# Shaping a minibinder for an HPr family protein

The target is an HPr family phosphocarrier protein from Lentisphaerota, or possibly one domain of it. Its site combines leucine-rich helical surfaces with neighboring loops.

Target sequence: MKISSDGCGRIAREFYLQNKRGLHLRLAGEIAKVATRYNAEVKLVAGGHAADAKSALALLTLAATPGSRLVLVGEGQQASEAVNFLVEFITSQDRES

Starting binder, 77 residues: PSFLARLFGLDEEEFARIKGYSPEMDEDIKRFLKEHPKEAAEIFARYLEVDEDESEEGKRKRAAIVEEFIALVEANA

Computed backbone of the complex, before any changes:
Amino acid sequence: MKISSDGCGRIAREFYLQNKRGLHLRLAGEIAKVATRYNAEVKLVAGGHAADAKSALALLTLAATPGSRLVLVGEGQQASEAVNFLVEFITSQDRES
Amino acid sequence: PSFLARLFGLDEEEFARIKGYSPEMDEDIKRFLKEHPKEAAEIFARYLEVDEDESEEGKRKRAAIVEEFIALVEANA
Repeated sequence: MKISSDGCGRIAREFYLQNKRGLHLRLAGEIAKVATRYNAEVKLVAGGHAADAKSALALLTLAATPGSRLVLVGEGQQASEAVNFLVEFITSQDRES
Repeated sequence: PSFLARLFGLDEEEFARIKGYSPEMDEDIKRFLKEHPKEAAEIFARYLEVDEDESEEGKRKRAAIVEEFIALVEANA
């Protein structure tokens, strides 16, 4: 797990999507719902493409498959809280598939 | 797996129930999501209301909702 911060309230965490169903509708919706609770810009990056983590539709367009390397990038006042919680949330969902 | 199966998170059994889908529709589906997000969101919300029901009735309801989505995409193709 890789964590970096540039001192401007920006954080990035790398993780792998192990959910057998991939980044599908239910997972995308839950991510967006959680991300909206934080005062931070949050993006999910897959395969060189970034999606606003507060938009379930944007997340779905990434079409991330099981095993994909993902990066959550946060910026703003609650960036660390948002990214850390979302990584734990997404990885806990991997067990429900 | 097909784009449809990934979008709704369908396993092989669930996907086999779906009628009217073909891989040629994938570009139409992607365009529909971008151009008709409110209509898409409404169908997705209905799907999520029943996505945890593992009974035969739940599977049937989800399949019907996915097929409704397909028909809407076709109507807007």

The target's helices supply L25, R26, L57, A58, L60 and T61, and its loops supply R21, L23, H24, A63, A64 and T65. Every structure and binding effect here is predicted, not measured.

Each variant is compared with the template, the best design so far, from which it is made. Residues belong to the binder unless marked as the target's.

## L48M

What happens when methionine replaces L48 in helix 4?

Result: The mutation is predicted to be neutral, and the template stays. Both side chains rest against target L25 and R26, so flexible methionine seems an adequate substitute.

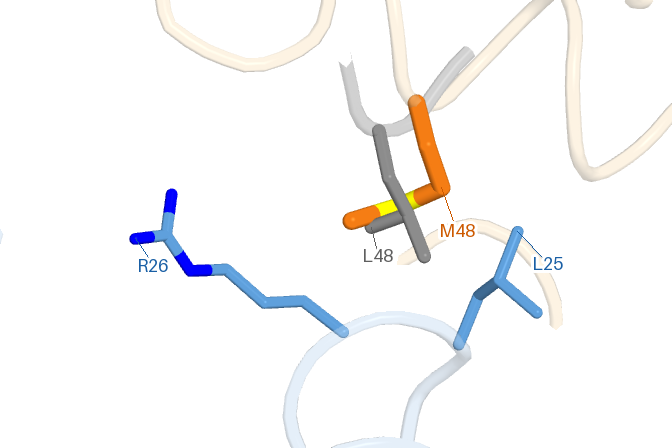
L48M, with the old side chain gray, the new one orange, and target L25 and R26 blue. Throughout, dashed lines are the polar contacts of just the one model drawn; only those that persist from model to model count as bonds in the text.

## R6I

How does isoleucine fare in place of R6 in helix 1?

Result: Predicted binding is much stronger, and R6I enters the template. Arginine only grazes the target's loops, whereas isoleucine packs against target A63 and T65, whose methyl groups probably suit a compact hydrophobic partner. L48 gains a backbone hydrogen bond to target R26, while E52 loses its salt bridge there.

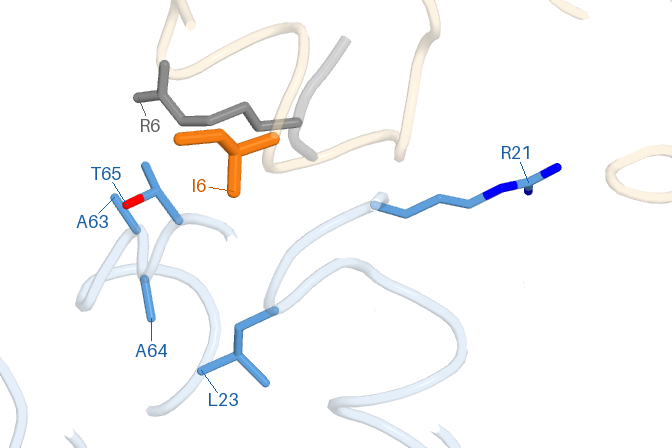
R6I beside target R21, L23, A63, A64 and T65.

## E52P

What does proline do at loop position 52?

Result: E52P is predicted to diminish binding. Neither residue makes much contact with target R26, but neighboring D51 loses its salt bridge to it. Proline may restrict the loop that positions D51.

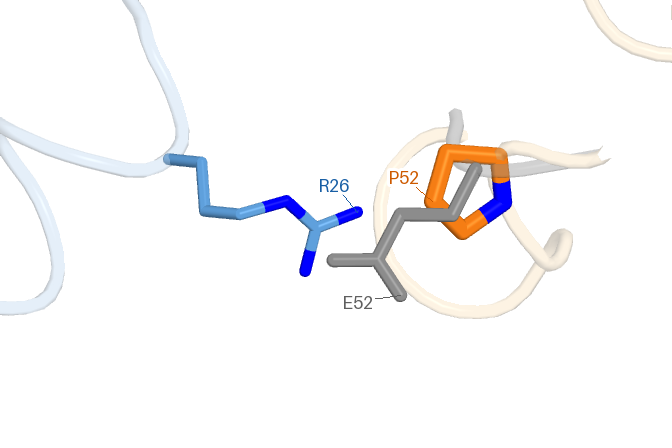
E52P near target R26.

## L48F

What if L48 becomes phenylalanine?

Result: Predicted affinity is far lower. The ring still meets target L25 and R26, but the backbone hydrogen bond to that arginine disappears, perhaps because the rigid bulk displaces the backbone.

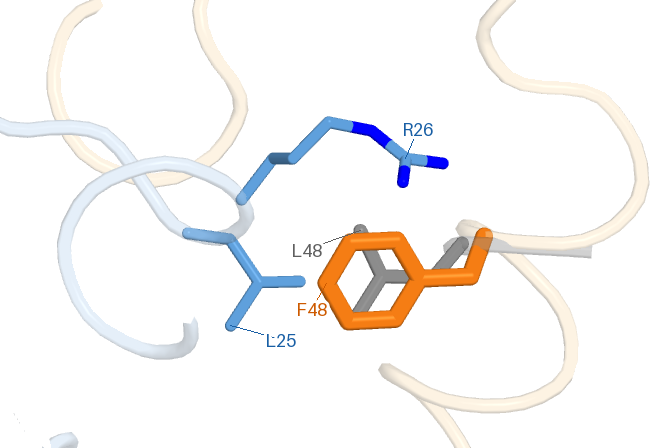
L48F with target L25 and R26.

## F3L

How does leucine compare with F3 in helix 1?

Result: F3L is far inferior by the score. Phenylalanine lies against target A63, while leucine only brushes target L60 and A63, apparently lacking the reach.

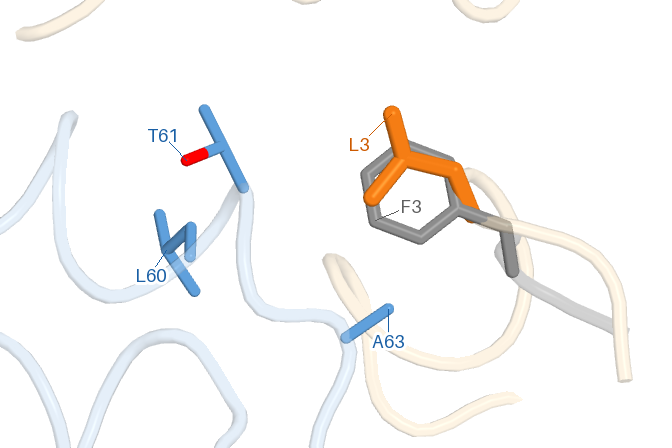
F3L beside target L60, T61 and A63.

## L7Y and L48S

What follows from tyrosine at 7 in helix 1 and serine at 48?

Result: Predicted binding is much weaker. In the template, L7 contacts target L60 and hydrogen-bonds backbone to backbone with target L25, while L48 covers target L25 and R26. The variant cannot be placed reliably, so neither mutation can be singled out.

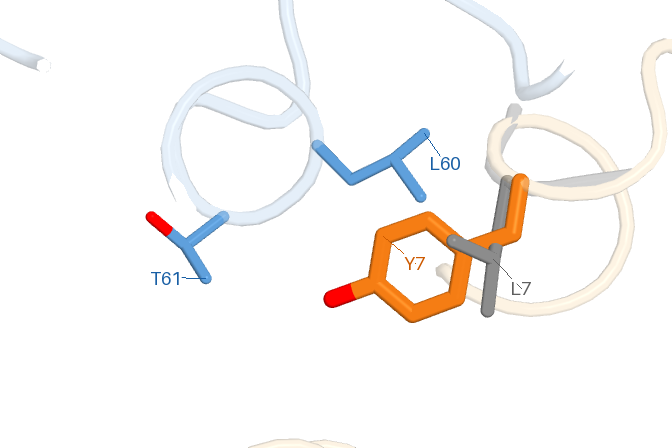
L7Y with target L60 and T61.

## F8L

What is the effect of leucine at position 8 in helix 1?

Result: F8L is predicted to be strongly deleterious. Both residues touch target L25, so the contacts leave the loss unexplained.

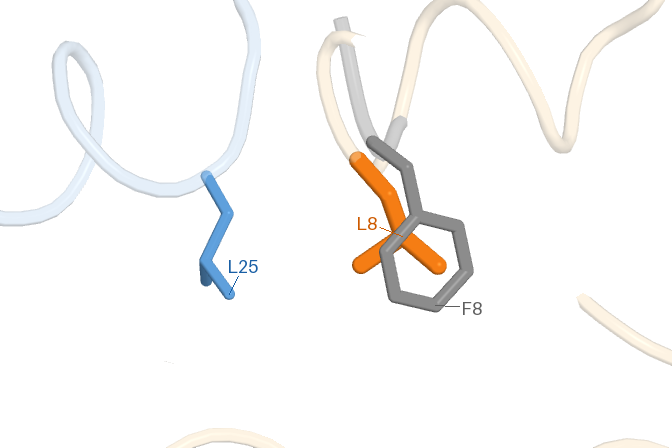
F8L next to target L25.

## I6Y and G9R

What if I6 becomes tyrosine and loop residue G9 becomes arginine?

Result: The pair is predicted to diminish binding sharply. The template's I6 meets target A63 and T65, and G9 skims target R21 and H24. The variant's pose is uncertain, so crowding or charge repulsion near target R21 is only a guess.

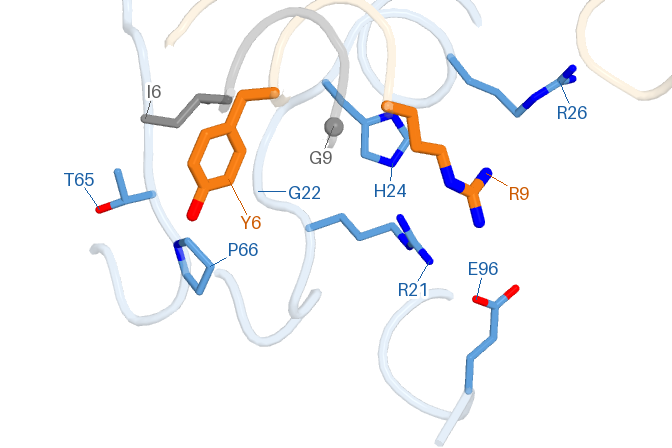
I6Y and G9R among target residues including R21, H24, R26 and T65.

## F44W and Y47L

How does helix 4 respond to tryptophan at 44 and leucine at 47?

Result: Predicted affinity is much lower. In the template, F44 spans target L25, L57 and L60, and Y47 adjoins target L25. No dependable arrangement emerges for the variant, which may fit this hydrophobic patch poorly.

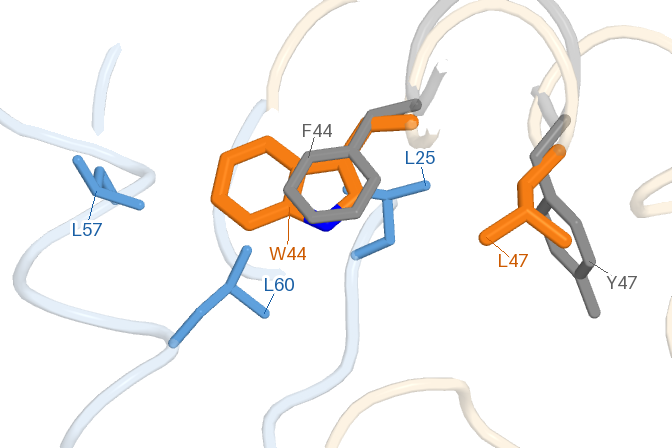
F44W and Y47L with target L25, L57 and L60.

## G9A and Y47F

What comes of alanine at 9 and phenylalanine at 47?

Result: Together they are predicted to boost binding, and both join the template. A9 packs against target R21 and H24, which glycine hardly reaches, while F47 keeps the contact with target L25 without a hydroxyl. F3 also gains target L60 and T61, and K30 gains target T61. The added methyl may fill a gap, but neither mutation is tested alone.

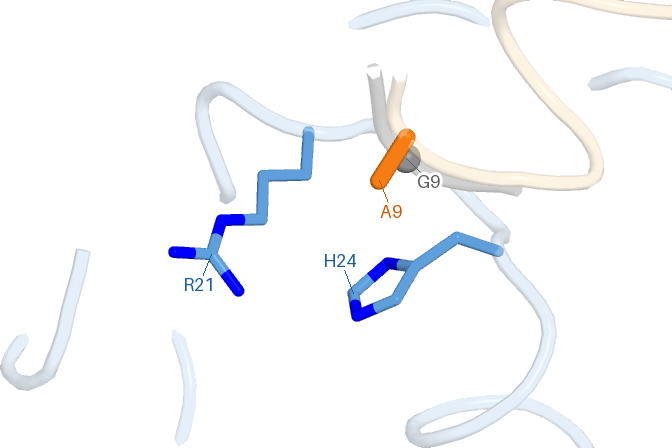
G9A beside target R21 and H24.

## I6L

What changes when I6 becomes its isomer, leucine?

Result: Predicted binding is about the same, so I6 remains. Leucine keeps target A63 and T65 and adds target G22, while F3 and K30 lose target T61. These changes may offset each other.

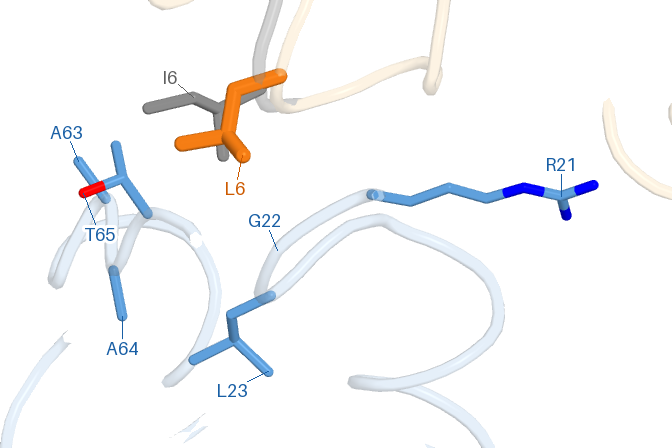
I6L among target residues including G22, A63 and T65.

## F15M and K34L

What do methionine at 15 in helix 2 and leucine at 34 in helix 3 do?

Result: The pair is predicted to be neutral and is not kept. Position 15 has no stable target contact either way. Unlike lysine, L34 settles against target T61, but F3 loses that contact.

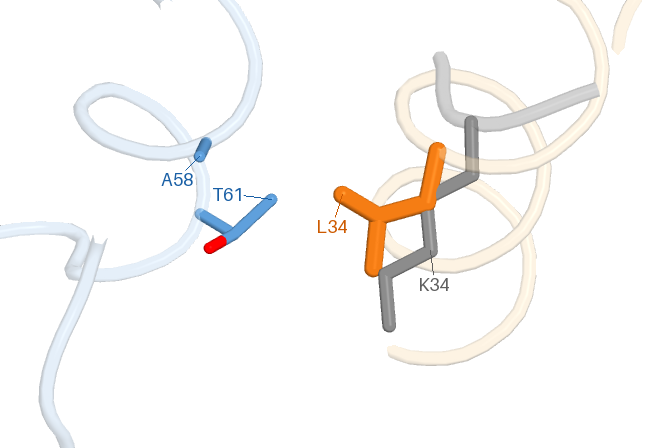
K34L near target A58 and T61.

## L33G and L48Y

How about glycine at 33 in helix 3 with tyrosine at 48?

Result: This variant is far inferior by the score. The template's L33 lightly touches target L57, L60 and T61, and L48 packs and hydrogen-bonds with target R26. The new pose is unreliable, though glycine might loosen the helix and tyrosine might crowd the site.

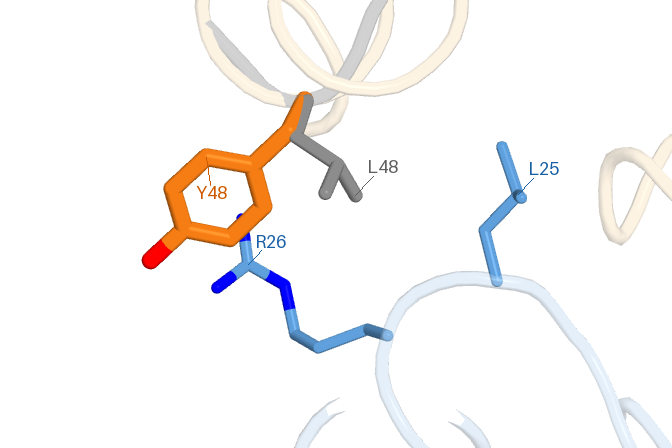
L48Y with target L25 and R26, the variant overlaid on the template's pose.

## P1F and K30N

What if the N-terminal proline becomes phenylalanine and K30 in helix 3 becomes asparagine?

Result: Predicted affinity is lower. F1 keeps target T65 and adds target P66. N30 retains target T61, which L33 gains and F3 loses. These mixed changes offer no clear cause.

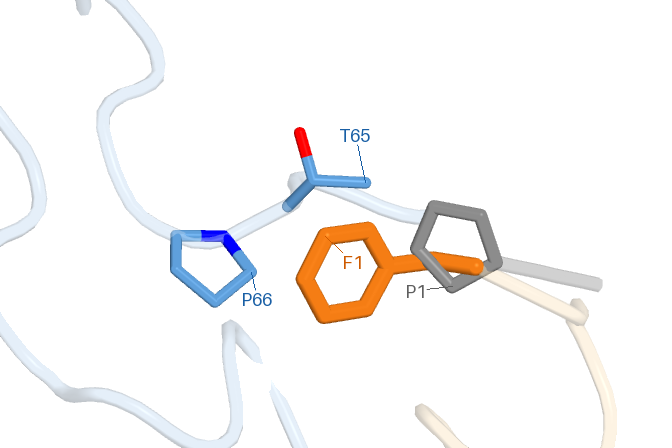
P1F beside target T65 and P66.

## L7F

How does phenylalanine fare at position 7?

Result: L7F is predicted to diminish binding greatly. The backbone bond to target L25 and the contact with target L60 persist, but F3 loses target L60 and K30 loses target T61. The larger ring may push its neighbors away.

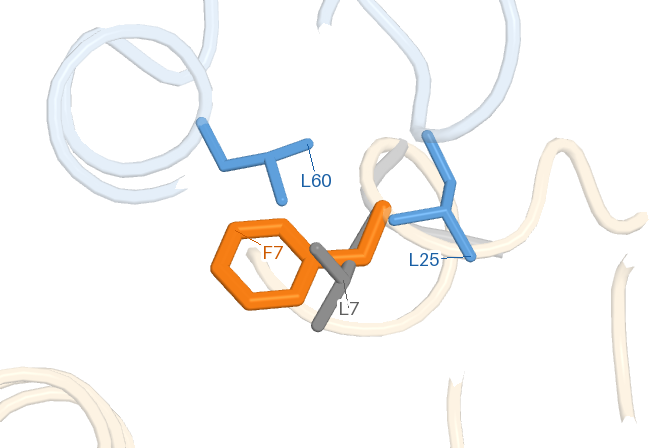
L7F with target L25 and L60.

## K30S

What happens with serine at position 30?

Result: Predicted binding is weaker. Lysine rests on target T61, which serine scarcely reaches, suggesting that lysine's long hydrocarbon stem is useful.

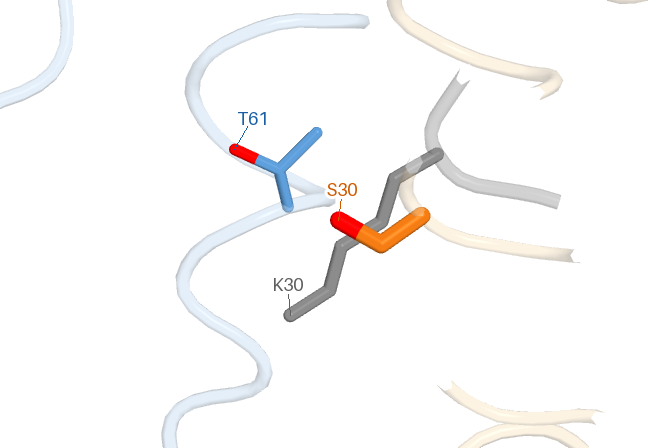
K30S next to target T61.

## I6W and L33I

What follows from tryptophan at 6 and isoleucine at 33?

Result: The pair is predicted to be strongly deleterious. W6 trades target A63 and T65 for target L23 and H24, plus a hydrogen bond to the backbone of target R21. I33 firms up contact with target L57, and D51 packs against target R26. However, P1 loses target T65 and F3 loses target L60 and T61, suggesting a costly shift of helix 1.

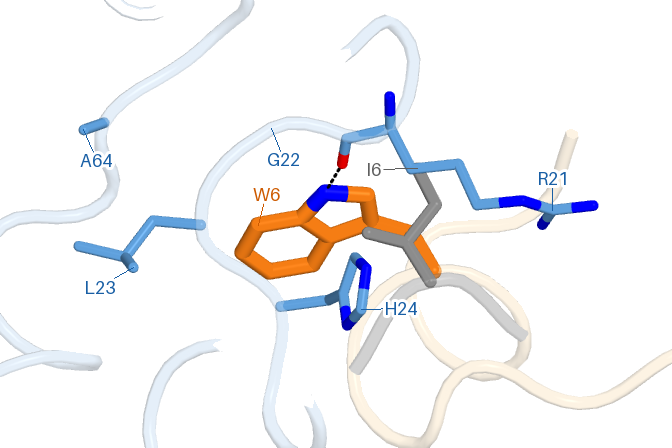
I6W with target R21, G22, L23, H24 and A64, the old binder overlaid on the new pose.

## K34L and A41K

What does leucine at 34 do alongside lysine at 41 in helix 4?

Result: Predicted affinity is higher, and both mutations enter the template. Neither old residue contacts the target steadily, but L34 now meets target T61 and K41 meets target L57, presumably through its hydrocarbon stem. L33 gains target T61 as F3 loses it, and I6 loses target A63. K34L is neutral alongside F15M, which hints that A41K matters, though it is never isolated.

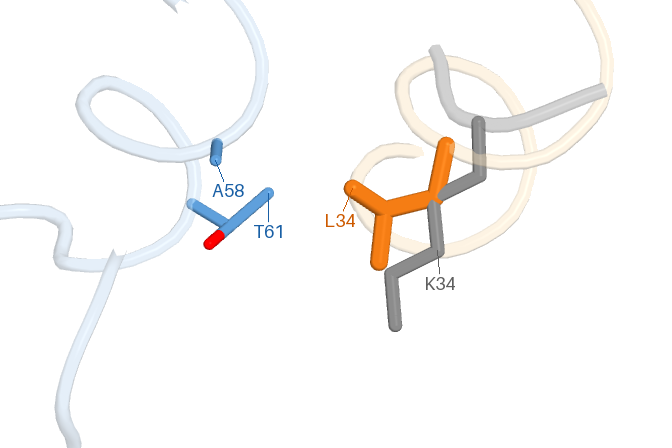
K34L beside target A58 and T61.

## L33G and F44W

How does glycine at 33 combine with tryptophan at 44?

Result: Predicted binding is far weaker. L33 packs against target L57 and T61, whereas glycine only grazes the former. W44, like F44, covers target L25, L57 and L60. Lost packing, a looser helix or excess bulk could each contribute.

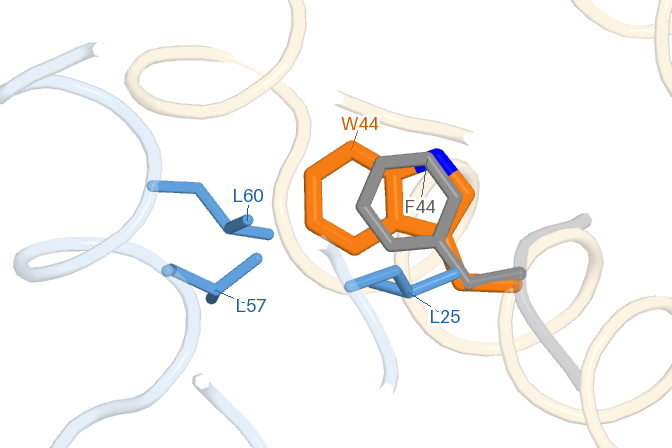
F44W with target L25, L57 and L60.

## What this target wants

The best design carries R6I, G9A, K34L, A41K and Y47F, and its predicted binding is much stronger than the starting binder's.

Final sequence: PSFLAILFALDEEEFARIKGYSPEMDEDIKRFLLEHPKEAKEIFARFLEVDEDESEEGKRKRAAIVEEFIALVEANA

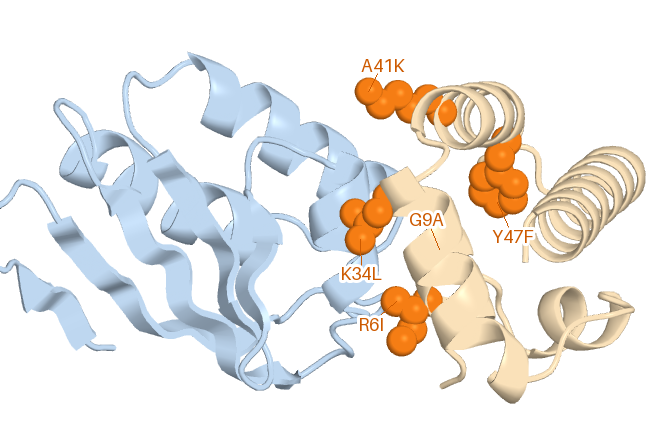
The final complex, with the target pale blue, the binder pale orange and the mutated side chains as orange spheres.

The predictions favor a hydrophobic cover over target L25, L57 and L60, built from phenylalanines at 3, 8, 44 and 47 and leucine at 7, whose backbone also bonds to target L25. At target R26, they favor leucine or methionine at 48 and a salt bridge from D51.

Against the target's loops, isoleucine or leucine suits position 6, and alanine at 9 is favored together with F47. Around target L57 and T61, the preferred design uses the aliphatic portions of K30, L33, L34 and K41.

The predictions disfavor shrinking F3 or F8 to leucine, enlarging L7 or L48 to phenylalanine, serine at 30 and proline at 52. Large aromatics at 6, glycine at 33 and tryptophan at 44 also look risky, although that evidence comes only from paired mutations.